Q: How does a small protein grip a helical surface made largely of leucine, valine and alanine, with polar side chains scattered among them? The target is a MobC family plasmid mobilization relaxosome protein from Brachybacterium.

Target: MVKLTDAEFAFLEALSEAQGVSKQAVLMRAVLTGGTDAAARYEQLLEALSRARFQLATVANNVNQLAFQANSFARGSNEPVSEDDVRAVMREVRSMIDRVDAIAGRIGGEDDR

Starting minibinder: DDDDDDDDDDPDAIRKLLKKIAKFMKEAAKLLLKRLIKLFKKVQKARKKGGGDDAVEAILKKIKKLISQVKKIRKMVREIKKEFTELLEEAAE

The predicted pose of the binder on its target:
């Protein structure tokens, strides 16, 4: 493919400002056919991904809280290893969610101030 | 003249990032589901030992609800991956 000329870059920048989205989002729309339907589907995909990420983080937090409650009631099975295992899983899930958040931020085009 | 494999404007880089996101979310949901099932079994075992009160039943109900939510999230991630694949295949034509 070809490199962007100065005129193409200026046009991309103007579209980014007019649409209120990142240059990456504008470029992805252009690459994916340039059609309004393709751009709408791309934005819907990002929104669905953000929604799924939020729900997953919420479940992870609820599982962590629930594990503490369950271990308090399960006196006959007071295994610290089980509680630590749940915490390790929650940490790993949180790490995966943070990675998704960082990648989604770059695709969305907002800088990380 | 520019049929080089430059990564600066490469739409394949965006495709790779989105695939990686879907993979991470799928793995996270799988881990959560596995741990929720283990937690459910542990609480059931404690209930059988004579701890069956309203608080234990509330915990079991909450675990079942979270399992259902994780299954819904797994379905959402699967559908997102399918739509993403279709979008990229349409762009490749």
């Amino acid at each position: 493919m070809v490199k962007l000329t100065d005129a193409e870059f200026a046009f991309l920048e103007a579209l980014s400002e007019a649409q209120g989205v990142s240059k990456q989002a504008v470029l992805m729309r252009a690459v994916l056919t340039g059609g309004t339907d393709a751009a709408a589907r791309y934005e819907q995909l990002l929104e669905a991904l953000s929604r799924a990420r939020f729900q997953l983080a919420t479940v992870a937090n609820n599982v962590n809280q629930l594990a503490f409650q369950a271990n308090s009631f399960a006196r006959g099975s007071n295994e610290p290893v089980s509680e630590d295992d749940v915490r390790a899983v929650m940490r790993e899930v949180r790490s995966m969610i943070d990675r998704v958040d960082a990648i989604a931020g770059r695709i969305g085009g907002e800088d990380d101030r | 003249d520019d049929d080089d494999d430059d990564d600066d404007d490469d739409p394949d880089a965006i495709r790779k990032l989105l695939k990686k996101i879907a993979k991470f979310m799928k793995e996270a949901a799988k881990l959560l589901l596995k741990r929720l099932i283990k937690l459910f079994k542990k609480v059931q075992k404690a209930r059988k030992k004579g701890g069956g009160d309203d608080a234990v039943e509330a915990i079991l109900k909450k675990i079942k609800k979270l399992i259902s939510q994780v299954k819904k999230i797994r379905k959402m991630v699967r559908e997102i991956k399918k739509e993403f694949t279709e979008l990229l295949e349409e762009a490749a034509e």

A: This design lays two helices along it. All structures and gains or losses in binding here are computed, not measured. Each candidate is compared with the template, the best design so far.

Q: Which way do I63V and I80V move binding?

A: Sharply downward, by prediction. Binder Ile63 meets target Leu66, and binder Ile80 meets target Leu45, Ala48 and Leu49. Shortening both may loosen the packing, but no reliable pose emerges to show it.

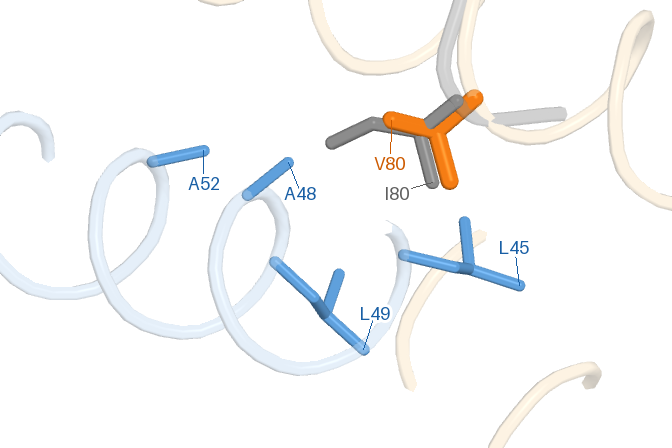
I80V overlaid on the earlier pose near target Leu45, Ala48 and Leu49, with the old side chain gray, the new orange and target residues blue. These views use one predicted model apiece and draw its polar contacts as dashes; the text goes by what most predictions agree on, which may be fewer bonds.

Q: Do L32M and L36V favour complex formation?

A: They are predicted to disfavour it. Both binder leucines touch target Val63, and binder Leu32 also reaches target Val59, Ala60 and Val93. The new pose is uncertain, and neither edit can be blamed alone.

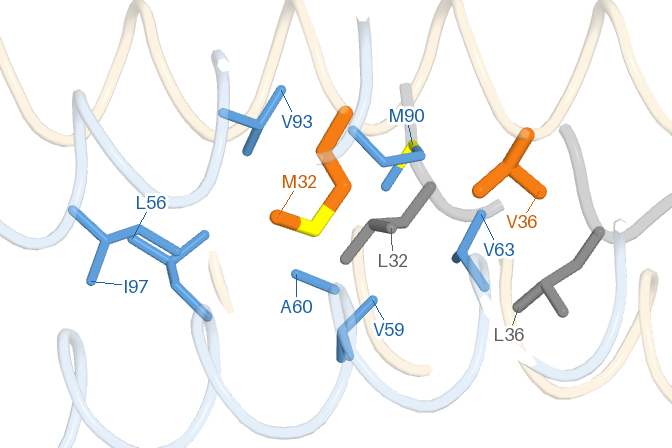
L32M and L36V near target Val59, Ala60, Val63 and Val93.

Q: Do L17A and L66Y hurt binding?

A: No, they are predicted to help, and both enter the template. Binder Ala17 keeps target Ile107 but loses Ile103. Binder Tyr66 retains target Val59 and Asn62, adds Val63 and Leu66, and hydrogen-bonds to Asn62. A ring with a hydroxyl plausibly suits this mixed patch, though its contribution is not isolated.

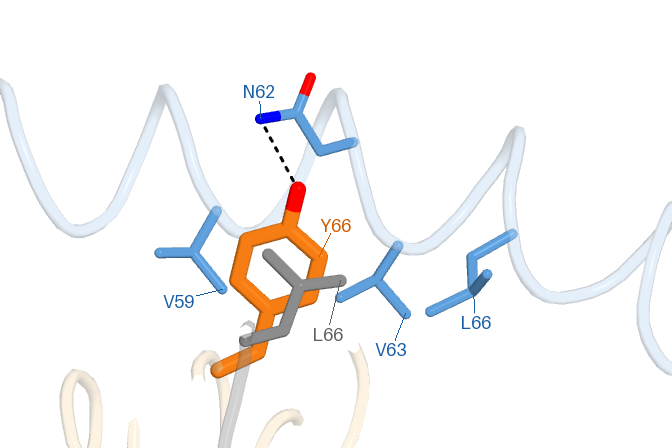
L66Y near target Val59, Asn62, Val63 and Leu66.

Q: Does E83Y make the binder stick better?

A: No, predicted binding worsens. Binder Glu83 lies against target Leu45. The ring may fit poorly there, but the resulting pose is too uncertain to tell.

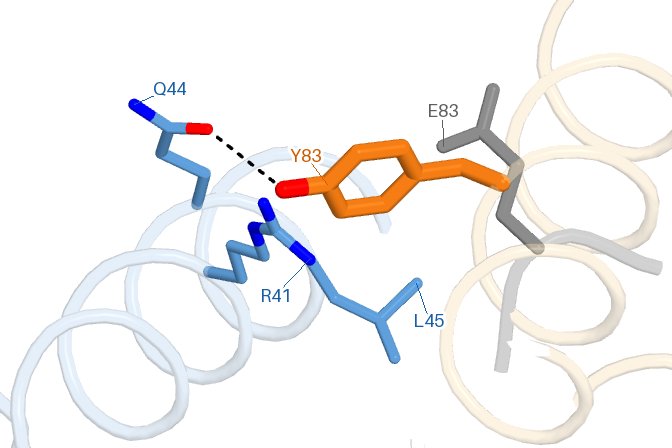
E83Y near target Arg41, Gln44 and Leu45.

Q: Where do L31Q and L39M take binding?

A: It stays put in the prediction, as does the template. Binder Gln31 only grazes target Glu92, Val93 and Met96, where leucine nestled, while binder Met39 keeps target Ala67 and adds Leu66. Loss and gain may cancel.

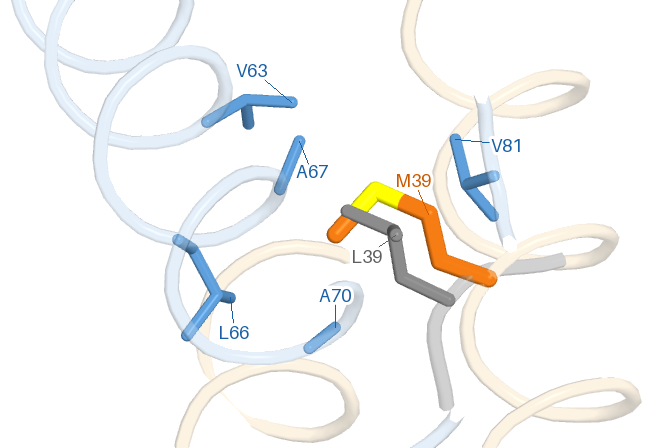
L39M near target Leu66 and Ala67.

Q: Is the complex favoured or disfavoured by D10A and F24L?

A: Favoured, as modelled, and both are kept. Binder Ala10 brushes target Met28, where aspartate had no lasting contact. Binder Leu24 trades phenylalanine's contact with target Ile103 for Met96 and Val100, retaining Arg99. Leucine may fit better, or shedding a charge may help.

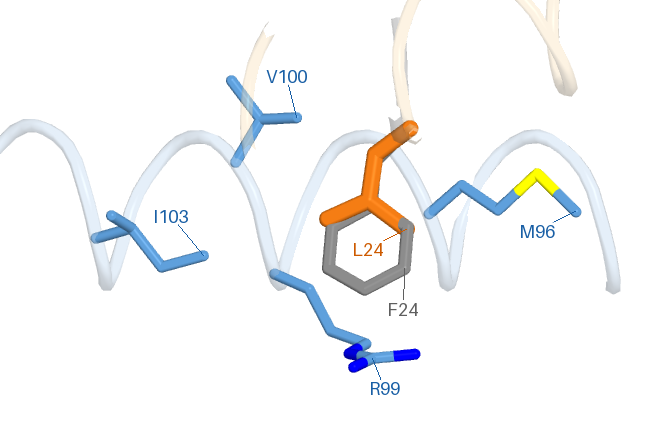
F24L near target Met96, Arg99, Val100 and Ile103.

Q: Do A10Q and E83Y harm binding?

A: Yes, predicted binding falls. Binder Gln10 loses the light touch on target Met28, and binder Tyr83 leaves target Leu45 for Phe11. Tyrosine's earlier setback makes it the likelier culprit.

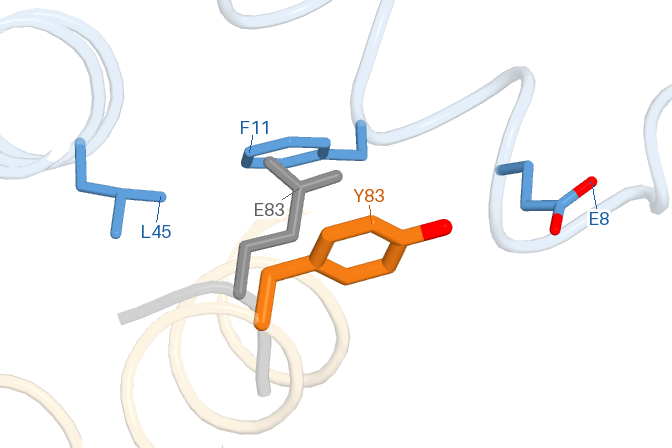
E83Y near target Glu8, Phe11 and Leu45, with the old binder overlaid on the new pose.

Q: Would M25Y and K45V tighten the grip?

A: No, they are expected to weaken it. Binder Tyr25 keeps methionine's partners, target Ala52, Arg53, Leu56 and Val100, and adds hydrogen bonds to the backbone of target Leu49 and Arg53. Binder position 45 makes no lasting contact either way. Binder Leu39 loses target Ala70, but the contacts do not clearly explain the decline.

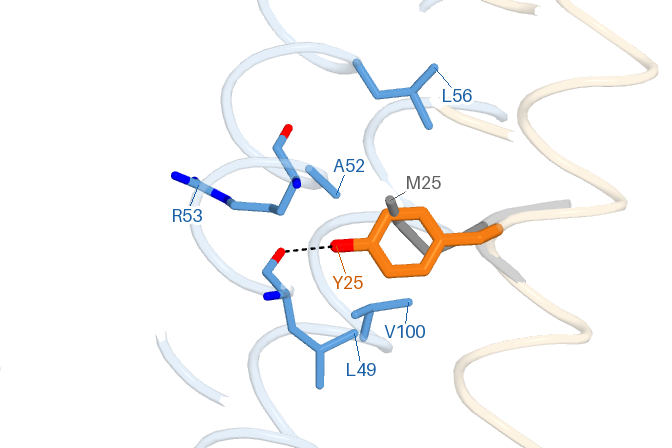
M25Y near target Leu49, Ala52, Arg53, Leu56 and Val100.

Q: In what direction, if any, does A29I move binding?

A: Upward, by prediction, so it joins the template. Binder Ala29 hardly reaches target Leu56, whereas isoleucine rests against it, probably filling a hydrophobic gap. This gain belongs to a single edit.

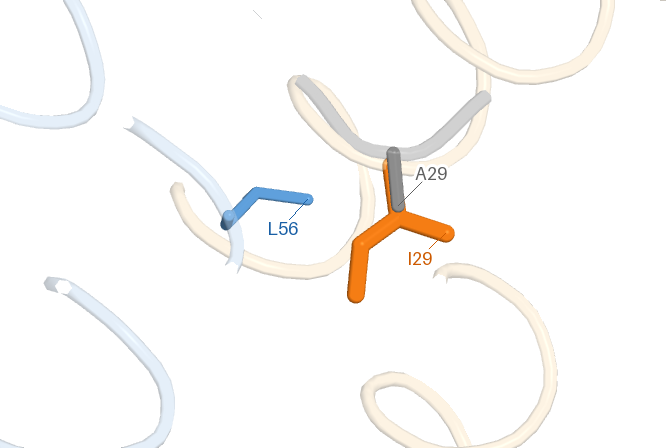
A29I beside target Leu56.

Q: Do R35L and L87F favour or disfavour association?

A: The prediction favours it, and both carry forward. Binder Leu35 keeps target Val89 but loses arginine's contacts with Val86 and Met90. Binder Phe87 retains target Leu32, Ala38, Arg41 and Tyr42 and adds Leu45. Removing a charge from greasy surroundings and filling more of a pocket could both contribute.

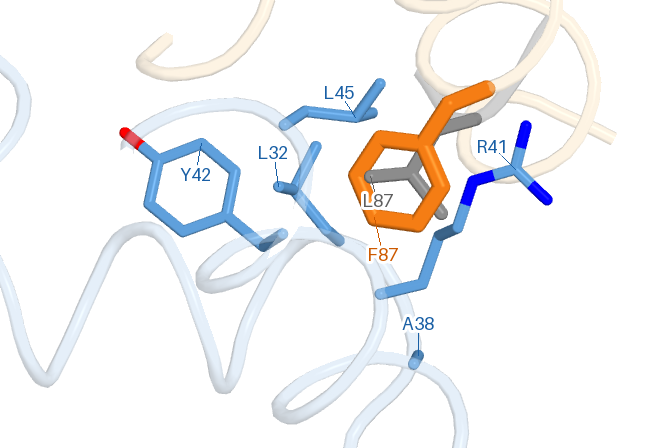
L87F near target Leu32, Ala38, Arg41, Tyr42 and Leu45.

Q: Do K20A and I73V hurt?

A: No, predicted binding is essentially unchanged, and the template stands. Binder Ala20 removes a positive charge near target Arg99 but loses most contact with Ile103. Binder Val73 holds target Gln55 and Leu56 but loses Val59. Reduced repulsion may offset reduced packing.

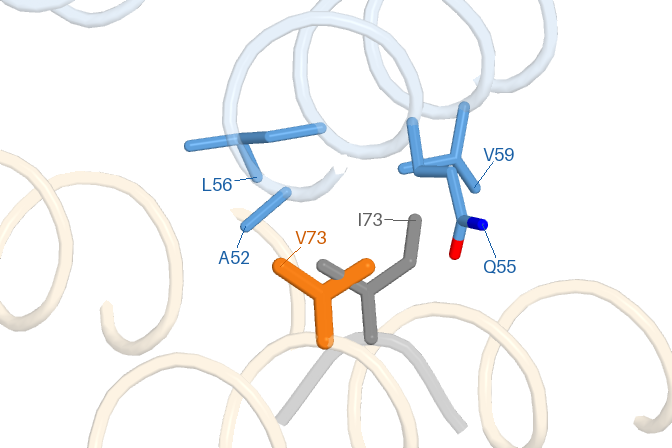
I73V near target Gln55, Leu56 and Val59.

Q: Does K42G improve binding?

A: No, predicted binding stays roughly level, so lysine remains. Binder Lys42 hydrogen-bonds to target Asn71 and the Val81 backbone and lies along Ala74, Ser77 and Glu79; glycine merely skims Pro80. Those bonds may add little because water competes for them.

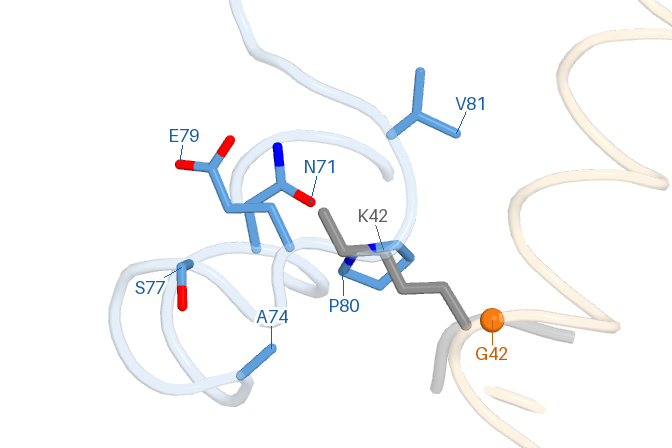
K42G near target Asn71, Ala74, Ser77, Glu79, Pro80 and Val81.

Q: How do L35F and A46H shift binding?

A: Hardly at all in the model, and neither is kept. Binder Phe35 spreads beyond target Val89 to Val63, Ala67, Val81, Val86 and Met90. Binder His46 trades target Phe73 and Ala74 for a hydrogen bond to the Asn78 backbone. Binder Lys38 and Lys42 lose contacts, perhaps offsetting the gains.

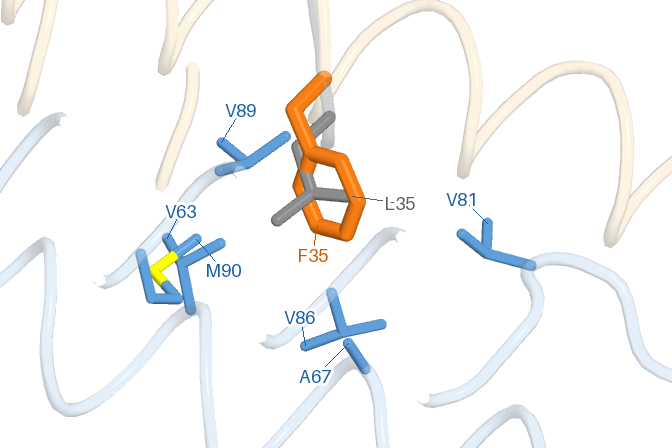
L35F near target Val63, Ala67, Val81, Val86, Val89 and Met90.

Q: Is complex formation favoured by R47H and F84D?

A: It is computed to be disfavoured. Binder Phe84 sits against target Tyr42, Leu45 and Leu46, while aspartate only grazes the first two. Binder His47 loses arginine's faint contact with target Phe73. Putting a charge on a hydrophobic patch is probably the greater cost.

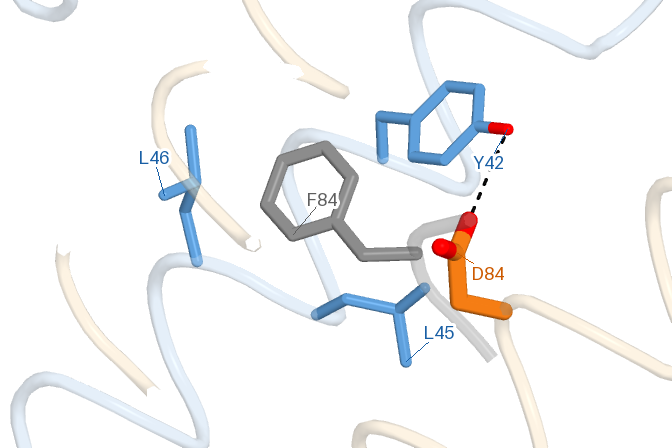
F84D near target Tyr42, Leu45 and Leu46.

Q: Do L32V and V70T damage binding?

A: No, the prediction is about the same, and the template is retained. Binder Val32 keeps target Val93 but gives up Ala60, Val63 and Met90, and binder Thr70 loosens contact with target Val59. The contacts do not explain this tolerance.

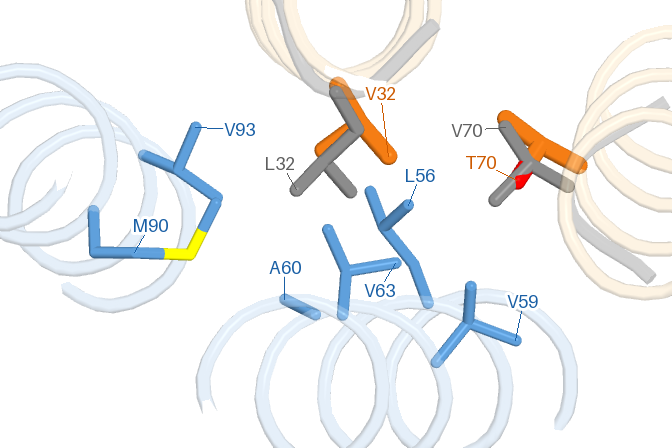
L32V and V70T near target Val59, Ala60, Val63, Met90 and Val93.

Q: Do Q69W and E83A make it stick better?

A: No, expected binding barely moves, so neither is adopted. Binder Trp69 hydrogen-bonds to target Gln55 and covers Thr58 and Val59, which glutamine only brushed. Binder Ala83 keeps a light touch on target Leu45 but loses Arg41. Meanwhile binder Ile29 loses target Leu56 and binder Tyr66 loses target Val59, possibly cancelling the gain.

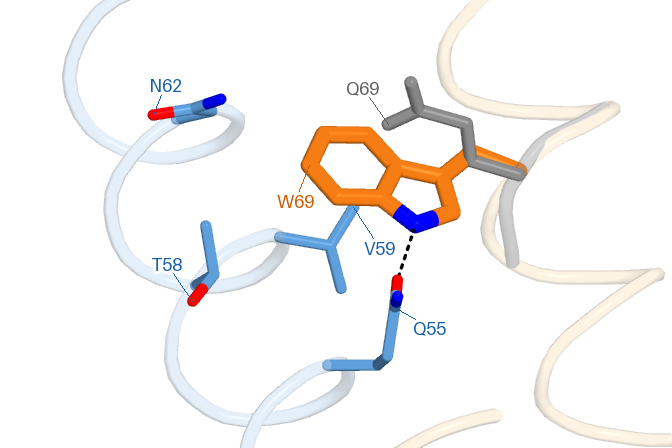
Q69W near target Gln55, Thr58 and Val59.

Q: Which design is best overall?

A: The one carrying D10A, L17A, F24L, A29I, R35L, L66Y and L87F. Its predicted binding is far better than the start's, with a confidently modelled interface.

Final design: DDDDDDDDDAPDAIRKALKKIAKLMKEAIKLLLKLLIKLFKKVQKARKKGGGDDAVEAILKKIKKYISQVKKIRKMVREIKKEFTEFLEEAAE

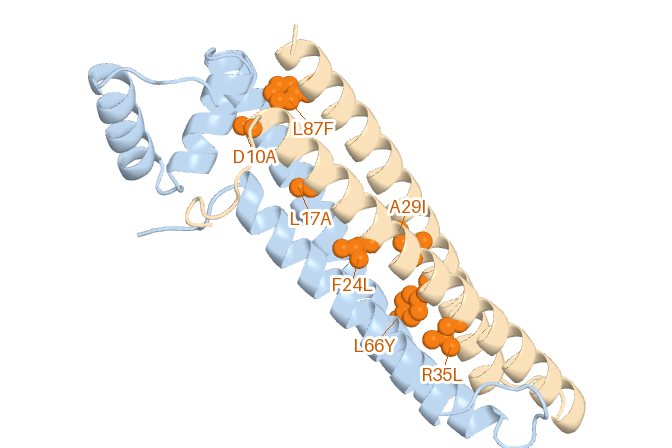
The final complex, with the target pale blue, the binder pale orange and changed side chains as orange spheres.

Q: What does this target want from a binder?

A: The predictions favor a long, closely fitted hydrophobic face. On the binder's first helix, Ile21, Leu24, Met25 and Ile29 supply nonpolar, nonaromatic side chains to the stretch around target Leu49, Leu56 and Val100. Leucines at binder 32, 35, 36 and 39 continue the strip around target Val63, Ala67 and Val89.

On the second helix, they favor tyrosine at binder 66 beside target Asn62, isoleucines at 63 and 80, and phenylalanines at 84 and 87 against target Tyr42 and Leu45. Most of these preferences rest on paired edits or contacts alone; Ile29 is the isolated gain.

The predictions argue against tyrosine at binder 83 and against shortening 63 and 80 together. Aspartate at 84, tyrosine at 25 and the L32M and L36V pairing are also suspect. Extra contacts or hydrogen bonds do not guarantee better predicted binding, especially when neighbouring residues lose theirs.